Side-chain replacements in a minibinder against HypA

The binder covers two adjoining surfaces of the hydrogenase maturation factor HypA from Actinomycetes: an exposed beta strand near the C-terminus, and a face formed by two helices nearer the N-terminus. The binder, 67 residues long, pairs its second strand with that target strand and lays its loops and helices over the helical face. All structures and outcomes here are computed from models of the interface, with nothing measured experimentally.

Target sequence: MHELAIAEAIIGGIEHNAAGRRVHSVTVAVGDLCAVVPDALRFCFDLAAEDTVAEGAELLIDPVPGRARCRGCGADFILRDPILLCECGSADVEVVAGRELRIRSMEVSDPCAQPADAAKTARP

Starting binder: QFYDEYSPIILRIRRTPKGLFIEFDLDLGKVIKFEDYTFEEMIEHVSRKYSPRATEKFLRFFLANHV

The predicted pose of the binder on its target:
């Protein structure tokens, strides 16, 4: 099941980059052509996040539309289904978007409350 | 792998009421292994990697939604 593998990769990226901070949310770009079921990905994320800095974090899924470029007429167009056919009638098309699996951002806390508390304390 | 695949370029950091908002761009496609597990192989994977509690939750979800 590929949603589990994706969730495991997300947690790995979070843990590596959070520097020990509690994670409140993470935003992941998921291409429409990846055949990802959002509810399954959310479940697998919540499961994989247990006992990590990401436990209880919200997974925000940013869908990326499928796009193709026609080599026949040069048009860029949206792929709504797996049929690779340009409106000009050419089947000579290249998929240029919609297969993304990327972490775009995360919101984290200060695990020691140092940055926020230090800023308030340091202000005159 | 020589380069750490989990080391993205950090694009921006902003302060928020909850702490910090970190913008970066990490390609998960380089670290994902898509495998065609049998049911038994998937159970072995989950049992090896996760707690008994987490494994039970996964099994219940899988059987309810992927049978």
């Amino acid at each position: 099941m590929h949603e589990l593998a994706i969730a495991e990769a997300i947690i790995g990226g979070i843990e590596h980059n959070a520097a020990g901070r509690r994670v409140h949310s993470v935003t992941v770009a998921v291409g429409d052509l990846c055949a990802v079921v959002p509810d399954a990905l959310r479940f697998c994320f919540d499961l994989a996040a247990e006992d990590t800095v990401a436990e209880g974090a919200e997974l925000l899924i940013d869908p990326v539309p499928g796009r193709a470029r026609c080599r026949g007429c040069g048009a860029d167009f949206i792929l709504r289904d797996p049929i690779l056919l340009c409106e000009c009638g050419s089947a000579d098309v290249e998929v240029v978007a919609g297969r993304e699996l990327r972490i775009r951002s995360m919101e984290v806390s200060d695990p020691c409350a140092q940055p926020a508390d230090a800023a308030k304390t340091a202000r005159p | 792998q020589f380069y750490d695949e989990y080391s993205p370029i950090i694009l921006r950091i902003r302060r928020t009421p909850k702490g910090l908002f970190i913008e970066f761009d990490l390609d998960l496609g380089k670290v994902i292994k898509f495998e065609d597990y049998t049911f038994e192989e998937m159970i072995e994977h989950v049992s090896r990697k996760y707690s008994p509690r987490a494994t039970e939750k996964f099994l219940r979800f899988f059987l309810a939604n992927h049978v």

Each mutant is made from, and compared with, the working design, meaning the best so far. HypA residues are always marked as the target's, and all others belong to the binder.

L26K+D27M+Y50R is predicted to bind far worse. Originally, L26 rests on target I103, D27 forms a salt bridge with target R102, and Y50 hydrogen-bonds to target E8. The mutant cannot be placed reliably, so its contacts cannot tell us which change matters.

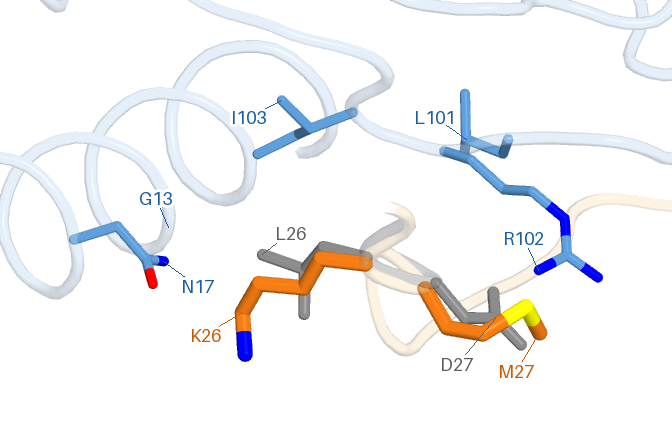
L26K+D27M near target R102 and I103, with old side chains gray, new ones orange and target residues blue. In every panel, a dashed line is a polar contact in that particular model; the text follows the consensus of the predictions, so the two can differ.

D27Q+F34Y+H66Y ranks worse. Neutral Q27 gives up the salt bridge to target R102, and Y34 only grazes target H2, where phenylalanine lay against target H2 and I6. A new hydrogen bond from Y66 to target E3 apparently does not compensate.

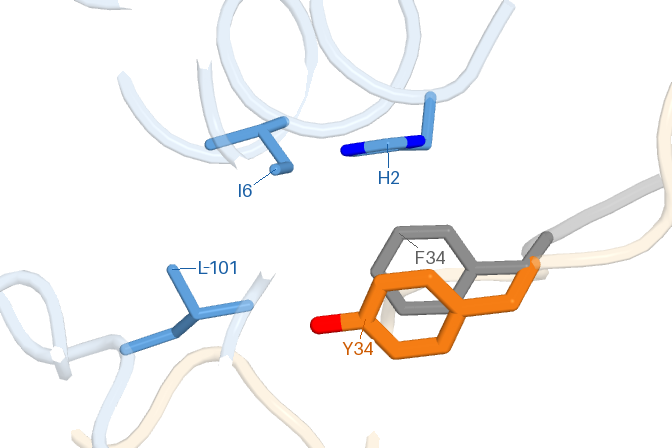
F34Y beside target H2 and I6.

V31N+F58L leaves predicted binding about the same. In the second helix, the smaller L58 keeps target L4 and L47 but lets go of target M1 and F43, suggesting some latitude in hydrophobic size. Position 31 stays peripheral.

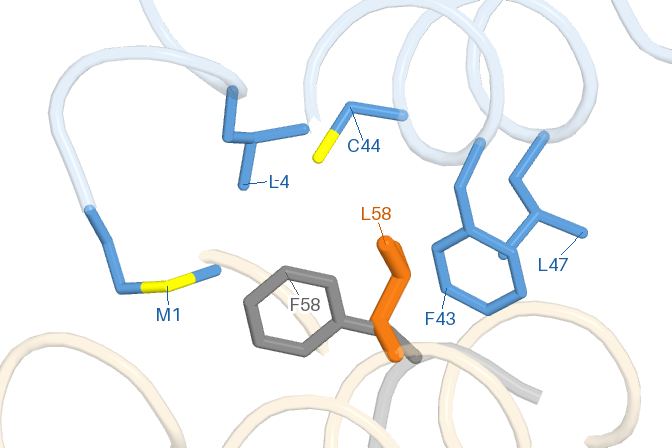
F58L among target M1, L4, F43 and L47.

I22W+F34I is predicted to destabilize the complex. Tryptophan keeps the strand pairing with target M106 and also reaches target N17, R21 and V108, while I34 loses target I6. The backbone hydrogen bond between K18 and target H24 goes too, so a wider reach at one site is no guarantee of a net gain.

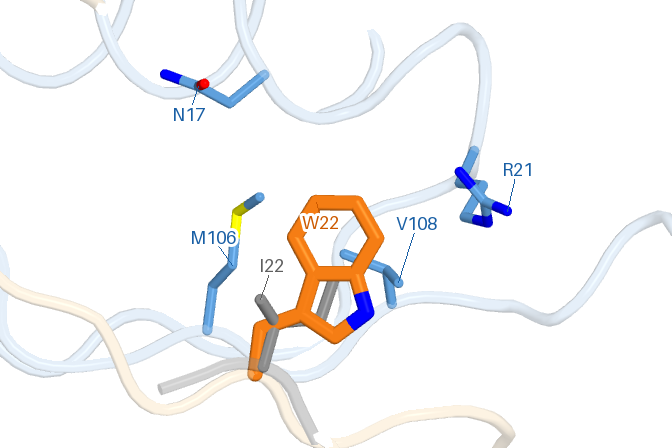
I22W with target N17, R21, M106 and V108.

F21V+L26K+E35D is predicted to bind more weakly. V21 shifts from target S105 to E107, and K18 leaves target H24. K26 retains its backbone bond to target I103, though a charge beside that hydrophobic side chain may be costly.

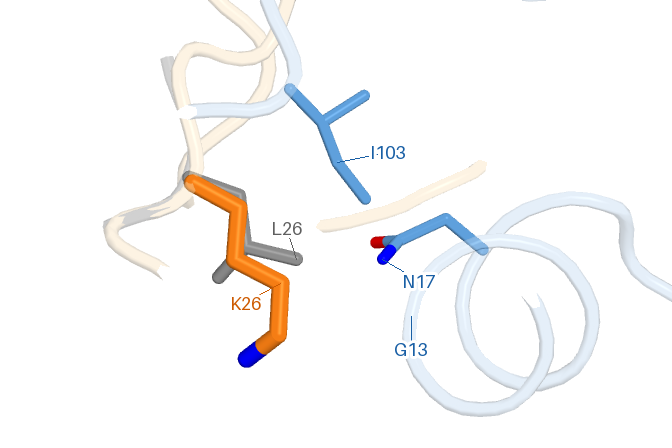
L26K near target G13 and I103.

S7T+F21L ranks about level with the working design. Leucine also trades target S105 for E107, and T7 just brushes target H16. An aromatic ring at position 21 therefore seems dispensable.

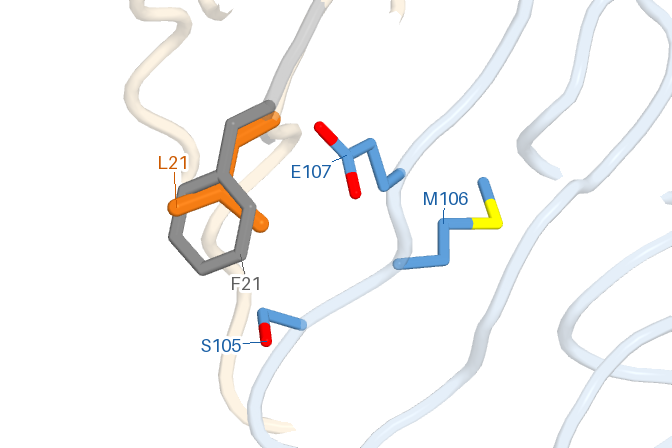
F21L alongside target S105, M106 and E107.

H45Y+Y50L+A54F is predicted to diminish binding sharply. It replaces H45 and Y50, both hydrogen-bond partners of target E8, and adds bulk near target L47. Disrupting that polar cluster is a plausible cause, but there is no trustworthy model of the bound mutant to check.

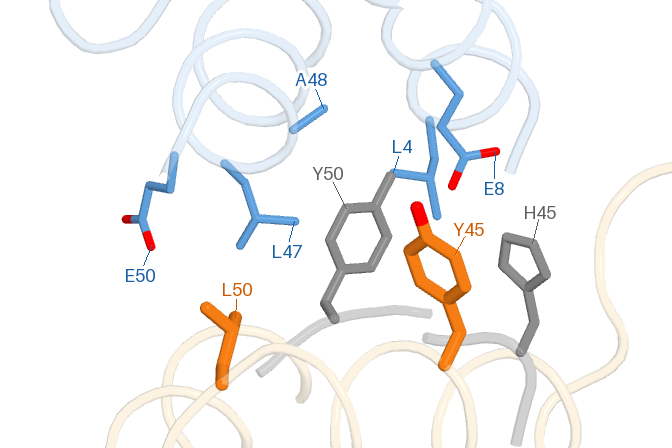
H45Y+Y50L overlaid on the earlier design's pose, near target E8, L47 and A48.

With S7A+F61Y, predicted binding hardly moves. Tyrosine covers target A40 and F43 just as phenylalanine does, consistent with their shared ring, and A7 makes only glancing contact with target H16.

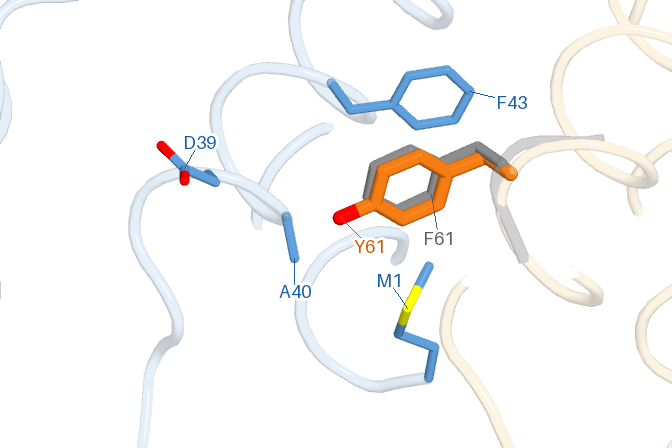
F61Y beside target A40 and F43.

M42Q+I43V makes no clear difference to the ranking. Glutamine loosens the contact that M42 had with target M1, while position 43 has no lasting target contact in either form.

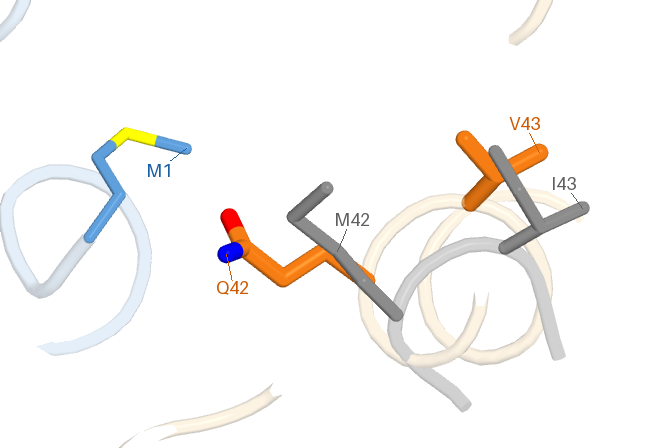
M42Q+I43V near target M1.

I32Y+A54F is predicted to bind worse. I32 fits against target A5, I6 and A9, whereas tyrosine misses target I6. F54 gains contact with target L47. Either ring may be awkward against the helical face, but their effects cannot be separated.

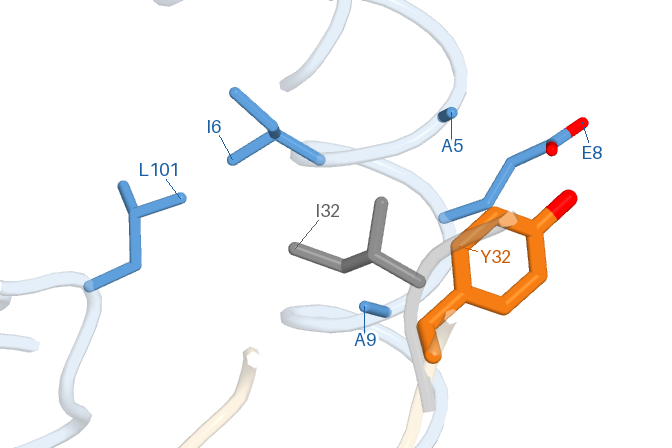
I32Y against target A5, I6 and A9.

G29R+F61Y is predicted to bind more tightly, and it becomes the working design. Where glycine offered almost nothing, R29 lies along target L101 and hydrogen-bonds to the backbone of target R99, despite the nearby positive charge of target R102. Y61 keeps target A40 and F43. Since F61Y changed little alongside S7A, arginine is the likelier contributor, although it is not tested alone.

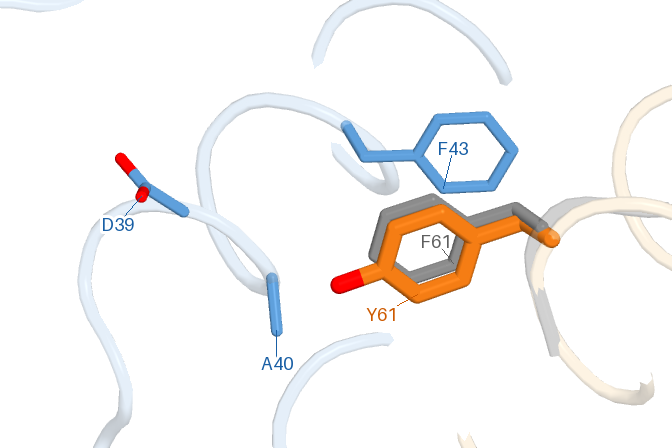
F61Y with target D39, A40 and F43.

D4N+F24M ranks about the same as this new working design. Methionine loses target S105 but preserves contact with target I103 and M106 and the backbone bond to target R104. A flexible hydrophobic chain seems able to stand in for the ring.

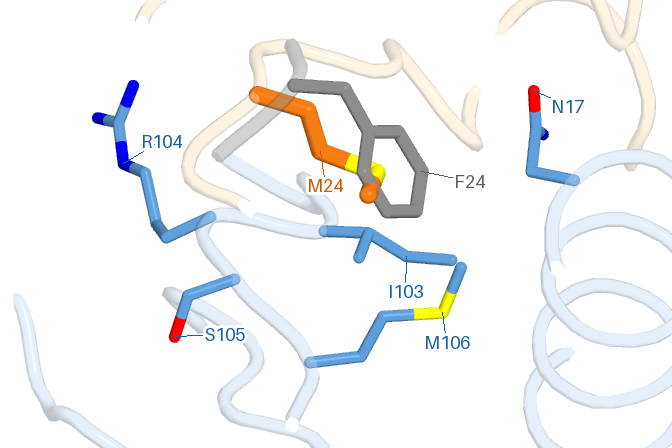
F24M beside target I103, R104, S105 and M106.

For F21T+D27L+V46I, the prediction is weaker binding. L27 still touches target R102 but cannot pair with its charge, T21 only skims the target strand, and T16 loses its hydrogen bond to target E107. These losses may outweigh the closer fit of I46 against target L4.

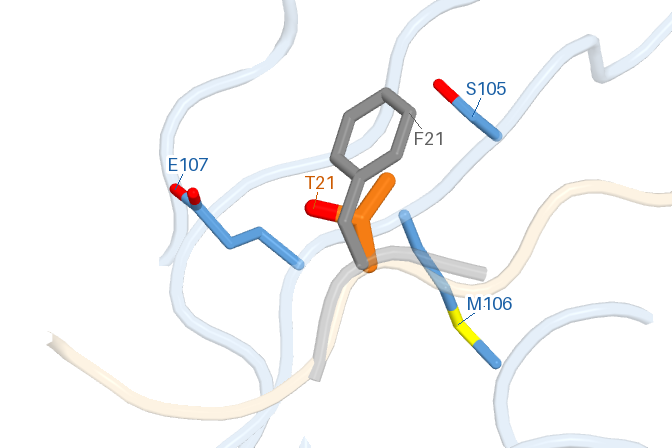
F21T near target S105, M106 and E107.

T16Y+L28Y is predicted to destabilize the complex severely. L28 nestles among target A9, I10, L101, R102 and I103, where helix meets strand. Tyrosine keeps only target R102, and the backbone bonds to target L101 and I103 disappear, suggesting that the ring does not fit. Y16 also loses target E107, so both replacements may contribute.

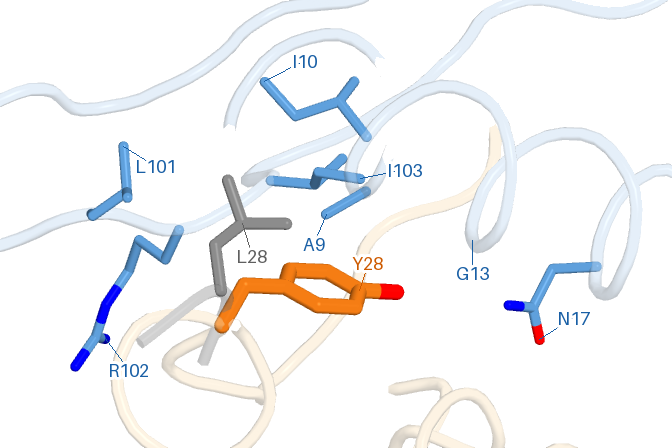
L28Y amid target A9, I10, L101, R102 and I103.

P8A+P17K+A54Q ranks better, and all three replacements are carried forward. Q54 stays against target L47 and adds a hydrogen bond to target E50, which suits a long side chain with a polar tip. A8 eases away from target N17, and K17 makes no persistent contact. Removing two prolines could also let the loops adjust, so the credit stays with the set.

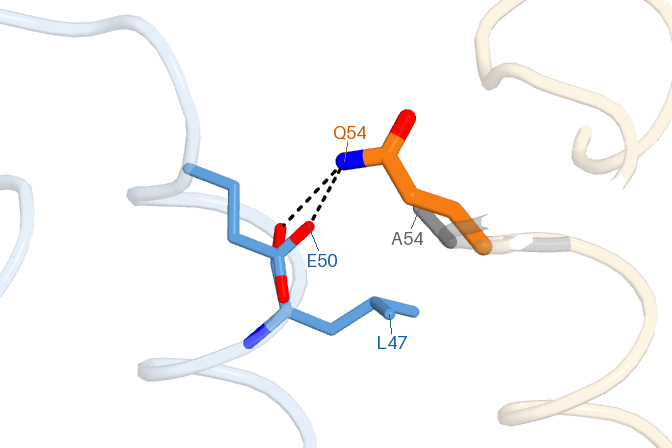
A54Q beside target L47 and E50.

K49H+K57R+Y61M is predicted to diminish binding. The shorter, mostly neutral H49 loses the salt bridge to target E8, whereas R57 preserves the one to target E50. M61 still covers target A40 and F43 but lacks the hydrogen bond that Y61 makes to the target A40 backbone in the working design. Either polar loss could matter.

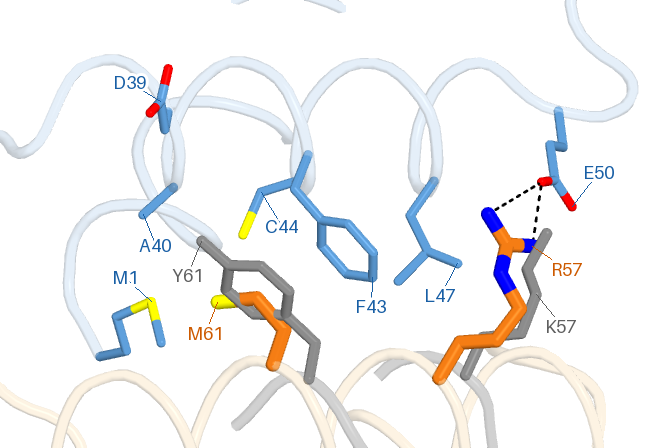
Y61M+K57R near target A40, F43 and E50.

K18R+F24M is predicted to stabilize the complex and takes over as the working design. K18 merely leaned on target E107, while R18 forms a salt bridge with it and restores the backbone hydrogen bond with target H24. M24 holds target I103 and M106 while releasing target N17 and S105. The even result for D4N+F24M hints that arginine matters more, without isolating it.

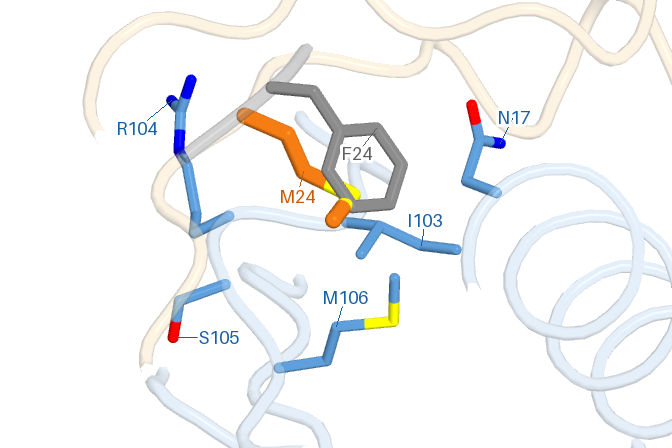
F24M with target N17, I103, S105 and M106.

K57R+Y61F+F62A is predicted to bind about equally well and is not kept. R57 gains a salt bridge to target E50, and F61 picks up target M1 as A62 withdraws from it. F58 meanwhile loses part of its hydrophobic patch, so gains and losses may cancel.

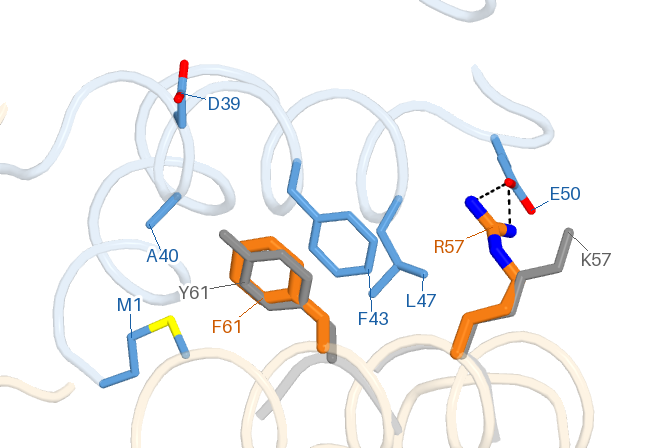
Y61F+K57R around target M1, F43, L47 and E50.

I10L+E23P+D25A ranks worse. Alanine removes the salt bridges from D25 to target R102 and R104, and Y6 and A8 lose their backbone hydrogen bonds with target N17. Positions 10 and 23 have little target contact before or after, though proline could distort the pairing strand.

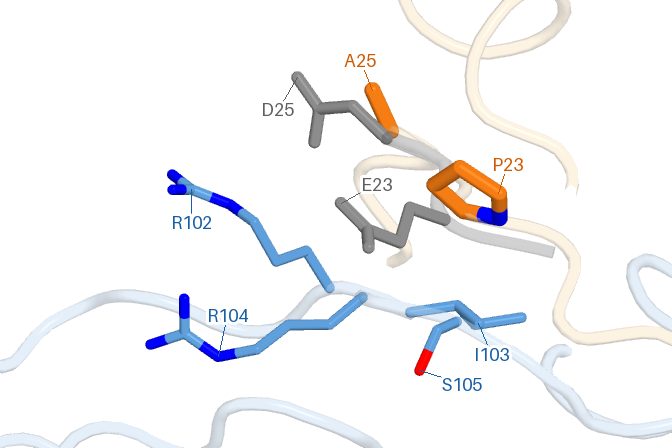
D25A+E23P opposite target R102, I103, R104 and S105.

The best design overall carries P8A+P17K+K18R+F24M+G29R+A54Q+F61Y. It ranks far better than the start, and its interface is predicted with confidence.

Final binder: QFYDEYSAIILRIRRTKRGLFIEMDLDLRKVIKFEDYTFEEMIEHVSRKYSPRQTEKFLRYFLANHV

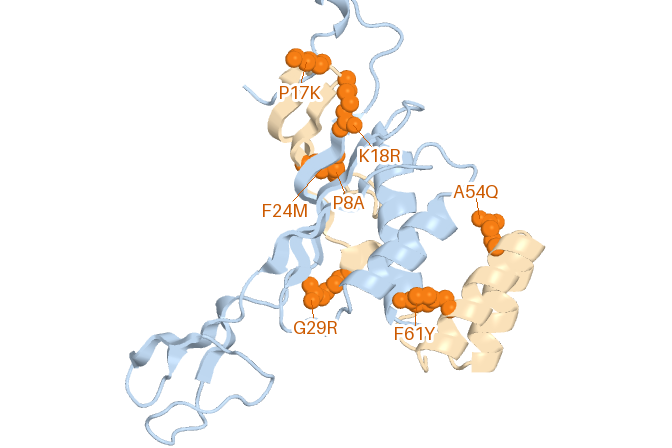
The whole final complex, with the target pale blue, the binder pale orange and side chains that differ from the start as orange spheres.

The predictions favor a binder whose positions 20, 22, 24, 26 and 28 pair backbone to backbone with the target from V108 to L101. Their side chains are aliphatic or otherwise hydrophobic, with phenylalanine or methionine at 24 and leucine at 28, tucked between the target's helix and strand. Complementary charges flank this core: D25 and D27 face target R102 and R104, and R18 joins T16 at target E107. R29 extends the contact to the backbone of target R99.

On the helical face, the favored design keeps H45, K49 and Y50 as polar partners for target E8, glutamine at 54 by target L47, and hydrophobic side chains at 58 and 61 over the patch around target F43. Positions 7, 31, 42 and 62 appear more forgiving. The changes to avoid, judging from replacements made in combination, are larger aromatics at 22, 28, 32 or 54, lysine at 26, proline within the pairing strand, substitution of F34, and removal of the acids at 25 and 27 or the partners of target E8.